Engineer: An asparagine sits in a loop between a strand and a helix of the target, a PqqD family protein from Brevundimonas, and several residues of our nanobody gather around it.

The target is: MNVSETFVADPEVVASEVDGGAALLDLRSSQYYGLNPVGAFVWDQIQTPKTLDALASAVADAFDVGVSDCRADIARLLEDFASAGVVQRHA

The starting nanobody is: EVQLQASGGGLVQPGGSLRLSCAASGISIGLSDMSWYRQAPGKQREVVATIYSNGRTDYQDSVEGRFTISRDMAKNTVYLQMNSLKPEDTAVYFCNAYLPFAGGGEYWGQGTQVTVSS

A model of the two together, with the target as the first chain:
């Protein structure tokens, strides 16, 4: 994952808020996915294209964690989103 | 290589207290939903307490008011303070981390035995 790569929510995935988290529905596959509060926050951020570092900084600020401490967690989250096909990646 | 290491179990008399610890590595506990589960002999594993990534907590009815889940972000450790222990609290207690995206899954620690006996 390079520093300038961006991630954006796939337009065929719809989300509903659920008590601080979210539920995603991929309209192409009819798959449902749950998100906790951090996942839901990241999902809201990637309604427009974002880099890993921008997302890690936003999460660190919103959830009072160190940015270097959470960067790997957010990278894992973005890779899991990509593996599930719910985001688009652009180099 | 997410690892959750639970400790702090033991033998205690009714009315006593114990504090369980779950030291995490490979994840930031502040980003996951962290839970304690327990399993008594011959019973299904059940959730006891959860601390969500936004800091909210939930408790099983039978432990609410007696157990407190908390976390120390600097030590990347989750705690379960168990007060007013009863024989029915006897079980193996497990730490669980549920990742921000369900498609990424969850992780379990090894259990720690809590025995409450007169």
């Amino acid at each position: 994952m390079n520093v300038s790569e961006t991630f954006v929510a796939d337009p065929e995935v719809v989300a509903s808020e659920v008590d601080g988290g979210a539920a995603l529905l991929d309209l192409r596959s009819s798959q449902y996915y749950g998100l906790n509060p951090v996942g839901a926050f990241v999902w809201d951020q990637i309604q427009t294209p974002k880099t890993l570092d921008a997302l890690a900084s936003a999460v660190a600020d919103a959830f009072d964690v160190g940015v270097s401490d959470c960067r790997a967690d957010i990278a894992r989250l973005l890779e899991d989103f990509a593996s599930a096909g719910v985001v688009q990646r652009h180099a | 290589e997410v690892q959750l290491q639970a400790s702090g179990g033991g033998l205690v008399q009714p009315g006593g207290s114990l504090r369980l610890s779950c030291a995490a590595s490979g994840i930031s506990i502040g980003l996951s939903d962290m839970s304690w589960y327990r399993q008594a002999p011959g019973k299904q594993r059940e959730v006891v307490a959860t601390i969500y990534s936004n800091g909210r907590t939930d408790y099983q009815d039978s432990v609410e008011g007696r157990f407190t889940i908390s976390r120390d972000m600097a030590k990347n450790t989750v705690y379960l303070q168990m007060n007013s222990l009863k024989p029915e609290d006897t079980a193996v207690y497990f730490c669980n981390a549920y990742l921000p995206f369900a498609g990424g899954g969850e992780y379990w620690g090894q259990g720690t035995q809590v025995t409450v006996s007169s």

Analyst: That is N36, numbering each chain sequentially. Beside it lie the target's strand residues Y33 to L35 and a helical face including D73, L77 and F81. Every structure and binding outcome here is a computed prediction, not a measurement. Each candidate is compared with the template, the best design so far.

Engineer: How does binding shift if the binder takes on F101L?

Analyst: It is predicted to weaken sharply. F101, in CDR3, nestles among the target's Y33, L35, L77, D80, F81 and A84. With leucine, the model cannot place the binder reliably. The smaller side chain may fill this mostly hydrophobic pocket too poorly for this template.

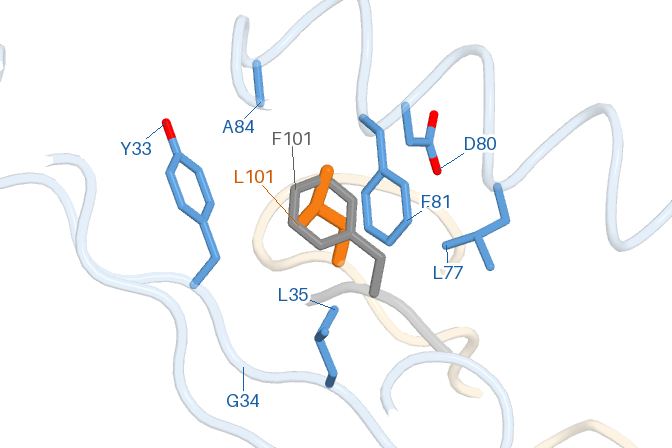
F101L near the target's Y33, L35, L77 and F81, with the old side chain gray, the new one orange and target residues blue. Dashes in these pictures mark polar contacts in a single prediction; the text counts only contacts that most of the models share.

Engineer: Does S53L improve affinity?

Analyst: No, predicted affinity drops steeply. S53 in CDR2 touches the target's V38 and hydrogen-bonds to its backbone. Leucine adds bulk and has no hydroxyl, which may be why no dependable complex emerges.

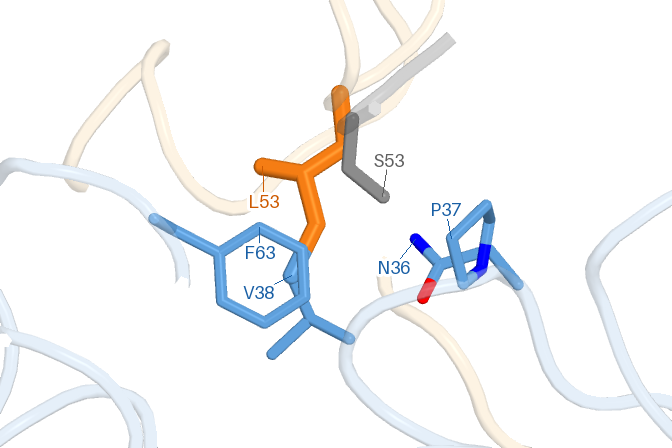
S53L beside the target's N36, P37, V38 and F63.

Engineer: A102I: good idea or bad idea?

Analyst: Bad idea; modelled binding falls a long way. A102 in CDR3 pairs backbone to backbone with the target's G34. Isoleucine instead reaches Y33, F81, A84 and V86 and bonds to D80 through its backbone, while the binder's S28 loses hydrogen bonds to D69 and D73. The branched side chain seems to pull the loop off the strand.

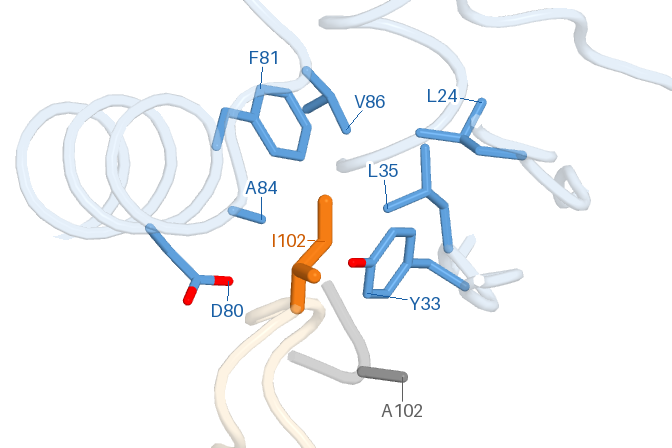
A102I near the target's Y33, F81, A84 and V86.

Engineer: What happens to binding with I27K?

Analyst: It likely weakens. I27 in CDR1 only grazes the target's D73 and R76. Lysine lies against R76, positive beside positive, and repulsion could explain why the binder's G26 and S28 lose hydrogen bonds. New contacts from L31 to the target's I74 and N54 to its F63 do not compensate.

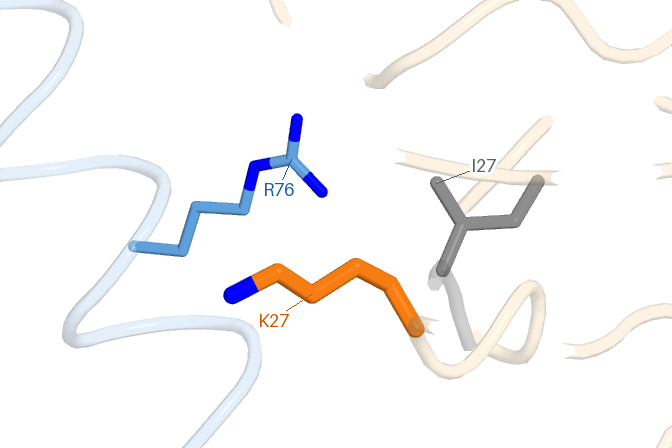
I27K beside the target's R76, with the old binder laid onto the new pose.

Engineer: Is affinity any higher with G104N?

Analyst: No, it is expected to drop. G104 in CDR3 brushes the target's D80, and asparagine makes no lasting contact. The contacts say little about why; perhaps the loop needs glycine's flexibility.

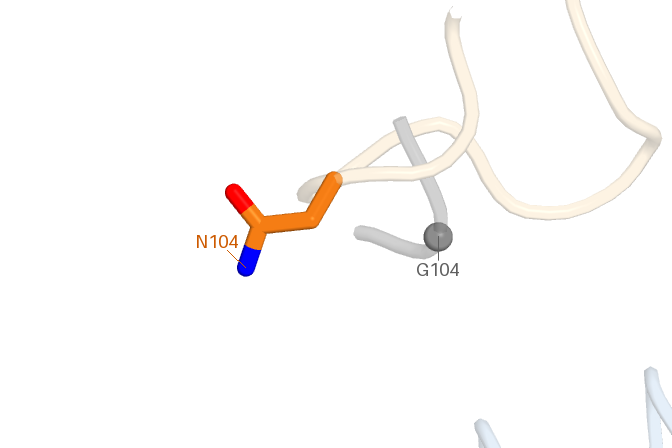
G104N, with the old binder laid onto the new pose and no target residue close enough to draw.

Engineer: Is L99N a good or bad idea?

Analyst: Bad, with a large predicted loss. L99 has only glancing contact with the target's N36 and R76, yet asparagine leaves the binder's position uncertain. The leucine may support CDR3, whose next residue, P100, pairs its backbone with N36.

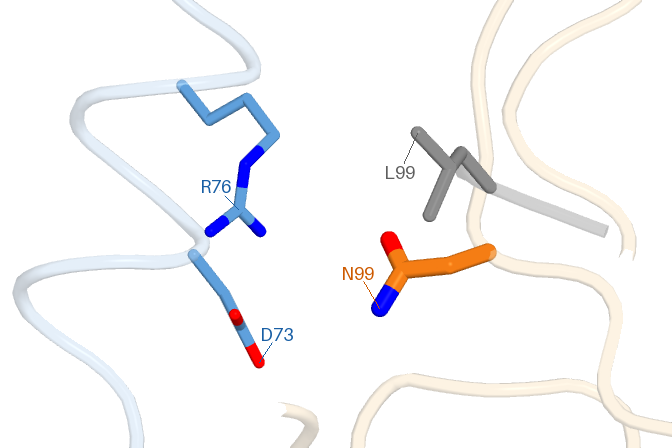
L99N near the target's D73 and R76.

Engineer: How would binding respond to S28H?

Analyst: It would probably strengthen. Serine in CDR1 hydrogen-bonds to the target's D73 and the backbone of D69. Histidine keeps only the backbone bond to D73 but rests against V65 and D69, while the binder's L31 leaves V65. The ring's broader surface appears to outweigh the lost bonds. This becomes the template.

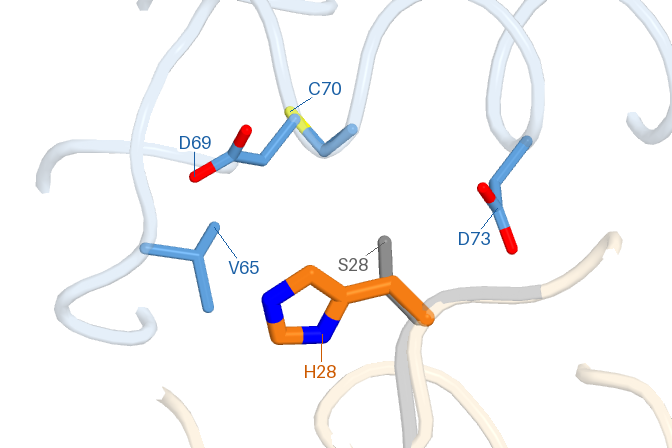
S28H among the target's V65, D69, C70 and D73.

Engineer: Can you tell me whether F101Y improves affinity?

Analyst: No, computed affinity drops heavily. Tyrosine retains the target's Y33, L35, D80 and F81 but loses L77 and A84. Its hydroxyl may be hard to accommodate in such a greasy pocket.

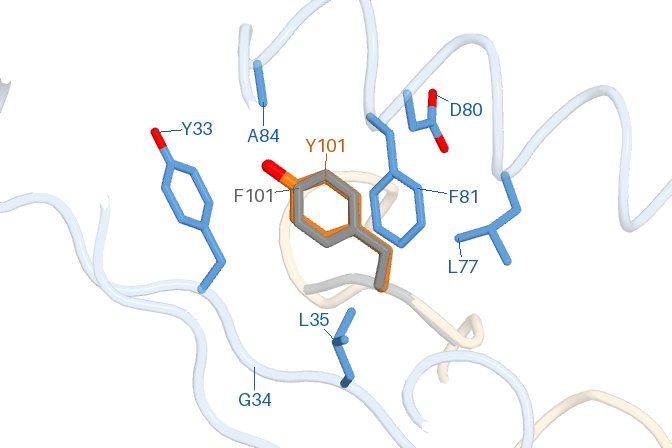
F101Y near the target's Y33, L35, L77, F81 and A84.

Engineer: And D33N, good or bad for binding?

Analyst: Bad; predicted binding is far weaker. The binder's D33 in CDR1 touches and hydrogen-bonds to the target's N36. Asparagine is nearly the same size, yet gives no trustworthy pose, suggesting that the carboxylate itself matters, perhaps as an acceptor for the N36 amide.

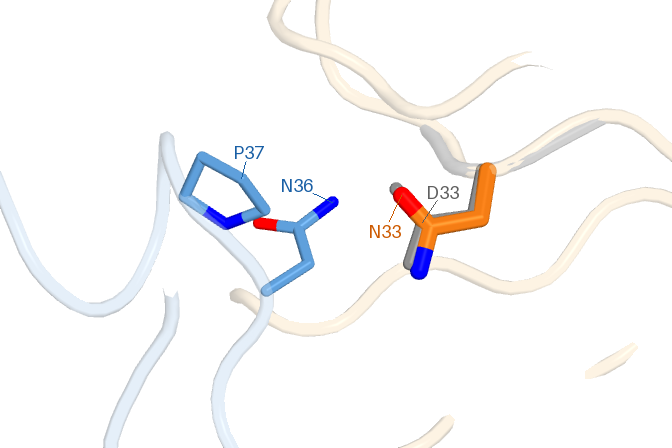
D33N beside the target's N36 and P37, with the variant laid onto the earlier design's pose.

Engineer: Which way does binding move with L31V+G103A?

Analyst: It probably strengthens. In CDR1, valine keeps leucine's backbone bond to the target's N36 and its contacts with V38 and D73, but gives up C70. In CDR3, alanine reaches the target's Y33, where glycine had no consistent partner. The binder's R56 gains a bond to the D19 backbone, and S53 settles against V38 as P100 leaves it. The fit may be snugger, though neither change can be credited alone. Both enter the template.

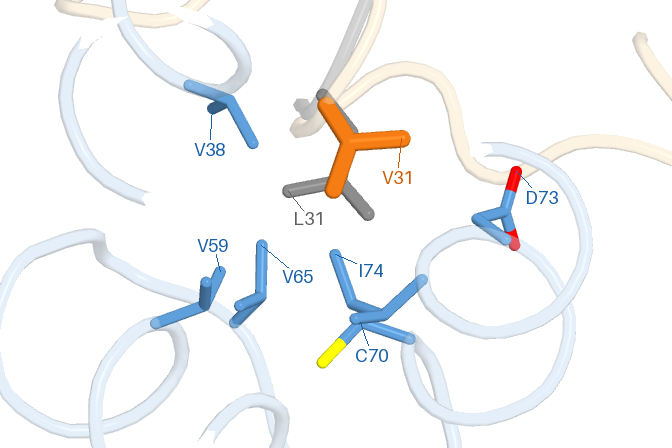
L31V near the target's V38, V65, C70 and D73.

Engineer: Does A103P raise affinity?

Analyst: No, the prediction is a steep decline. Proline loses alanine's contact with the target's Y33, and the binder's S53 and R56 lose bonds to N36 and D19. Its rigid ring may distort CDR3 and shift the whole binder.

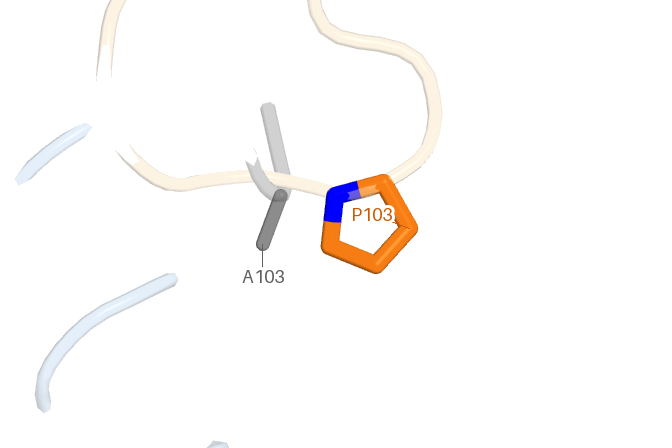
A103P, with the old binder laid onto the new pose and no target residue close enough to draw.

Engineer: Good idea or bad: D33L?

Analyst: Bad idea; expected binding plunges, and the model finds no convincing arrangement. Leucine's side chain cannot hydrogen-bond to the target's N36, which again points to a need for the carboxylate.

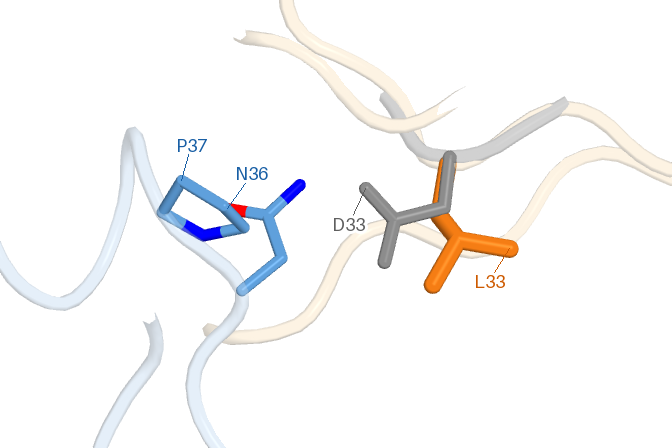
D33L beside the target's N36 and P37, with the variant laid onto the earlier design's pose.

Engineer: How does binding shift if we go back with H28S?

Analyst: It likely weakens a great deal. Serine keeps the backbone bond to the target's D73 but loses V65 and D69. The binder's L99 picks up D73 and P100 picks up L35, but P100 loses its pairing with N36, and both P100 and F101 leave L77. Histidine seems to steady the interface well beyond CDR1.

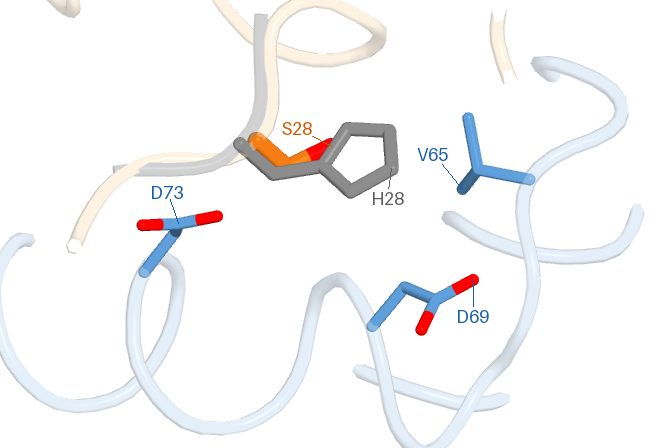
H28S near the target's V65, D69 and D73.

Engineer: Does affinity improve with V31L+D33H?

Analyst: No, predicted affinity is much lower. V31 and D33 both bond to the target's N36, and with these replacements the binding mode is unresolved. Earlier templates accommodate L31, so losing the aspartate is the likelier cause, though this candidate cannot separate the two.

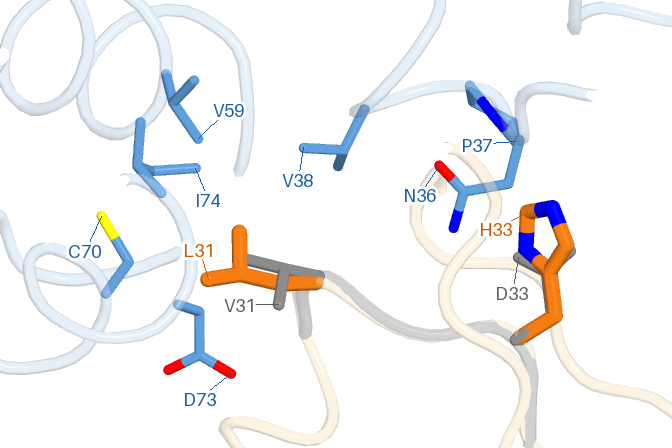
V31L+D33H near the target's N36, V38 and D73, with the variant laid onto the earlier design's pose.

Engineer: Is G30V good or bad for binding?

Analyst: Bad, by a wide margin in the model. G30 in CDR1 skims the target's V38 and V65. Valine finds no stable contact, and the binder's S53 loses its bond to N36. The loop may need a backbone shape that valine resists.

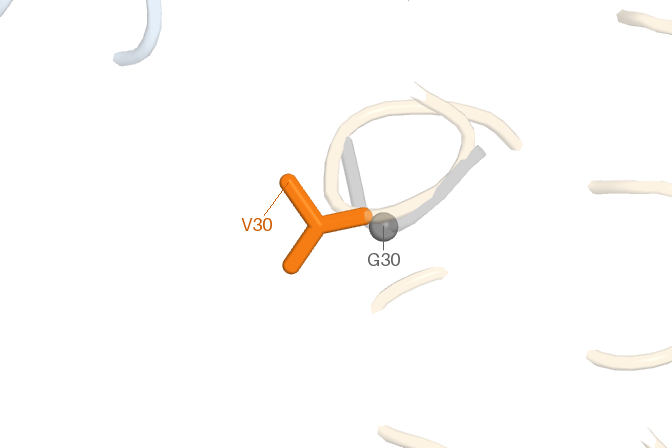
G30V, with the old binder laid onto the new pose and no target residue close enough to draw.

Engineer: What would A102S do to binding?

Analyst: It would probably strengthen it. Serine preserves alanine's contact and backbone pairing with the target's G34 and adds a hydrogen bond to that backbone. Unlike isoleucine, it seems small enough to stay against the strand, with a hydroxyl to secure it. The template now carries S102.

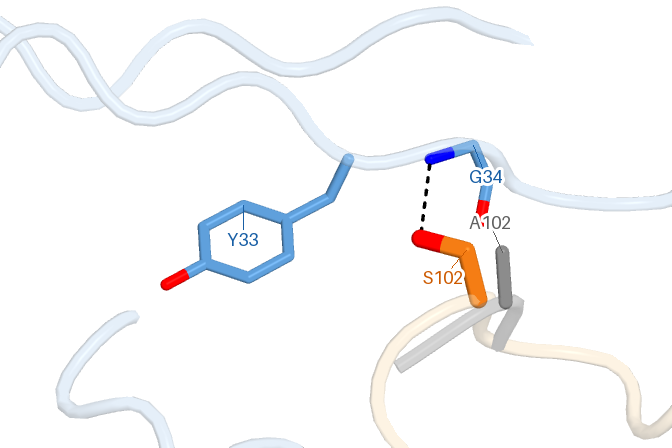
A102S beside the target's Y33 and G34.

Engineer: On this template, does F101L improve affinity?

Analyst: No, predicted affinity is about steady, so F101 stays. Leucine holds the target's Y33, L35, D80 and F81 while losing L77 and A84. Tyrosine loses the same contacts and fares far worse, so those alone cannot explain the outcomes. The changes adopted since the start may now hold the binder well enough to tolerate a smaller nonpolar residue.

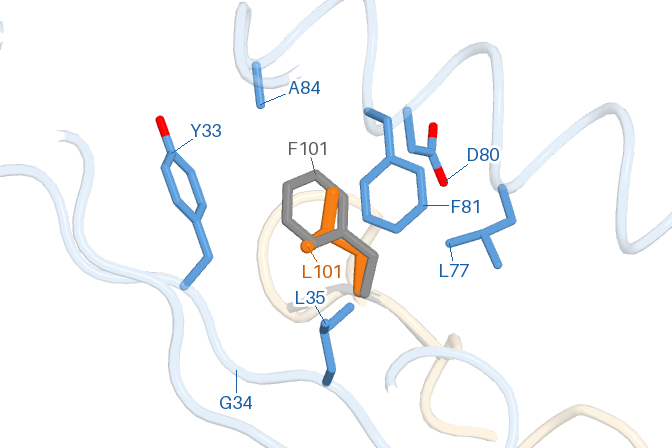
F101L near the target's Y33, L35, L77, F81 and A84.

Engineer: Which design is best overall?

Analyst: The one carrying S28H+L31V+A102S+G103A. It has a confidently modelled interface and is predicted to bind far better than the start.

Its sequence is: EVQLQASGGGLVQPGGSLRLSCAASGIHIGVSDMSWYRQAPGKQREVVATIYSNGRTDYQDSVEGRFTISRDMAKNTVYLQMNSLKPEDTAVYFCNAYLPFSAGGEYWGQGTQVTVSS

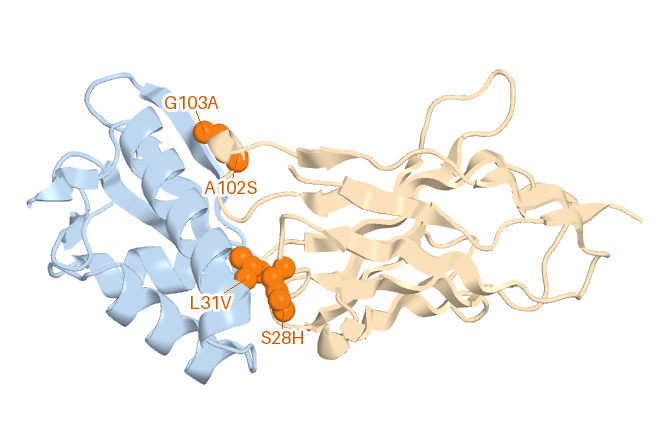
The whole final complex, with the target pale blue, the binder pale orange and side chains that differ from the start as orange spheres.

Engineer: What does this target want from a binder?

Analyst: The predictions favor a polar network around the target's N36: aspartate at binder position 33, serine at 53, and backbone bonds from 31 and P100. They favor a nonpolar side chain at 101 for the pocket by the target's L35 and F81, with phenylalanine the dependable choice and leucine tolerated only on the final template. Histidine suits 28, against the target's V65 and D69, and serine suits 102, along its G34. Valine at 31 and alanine at 103 are favored as a pair.

They also favor keeping the binder's G30, L99 and G104, despite their scant contact. They argue against positive charge at 27 beside the target's R76, bulk at 53 or 102, tyrosine at 101, proline at 103, and replacing the binder's D33, even with asparagine.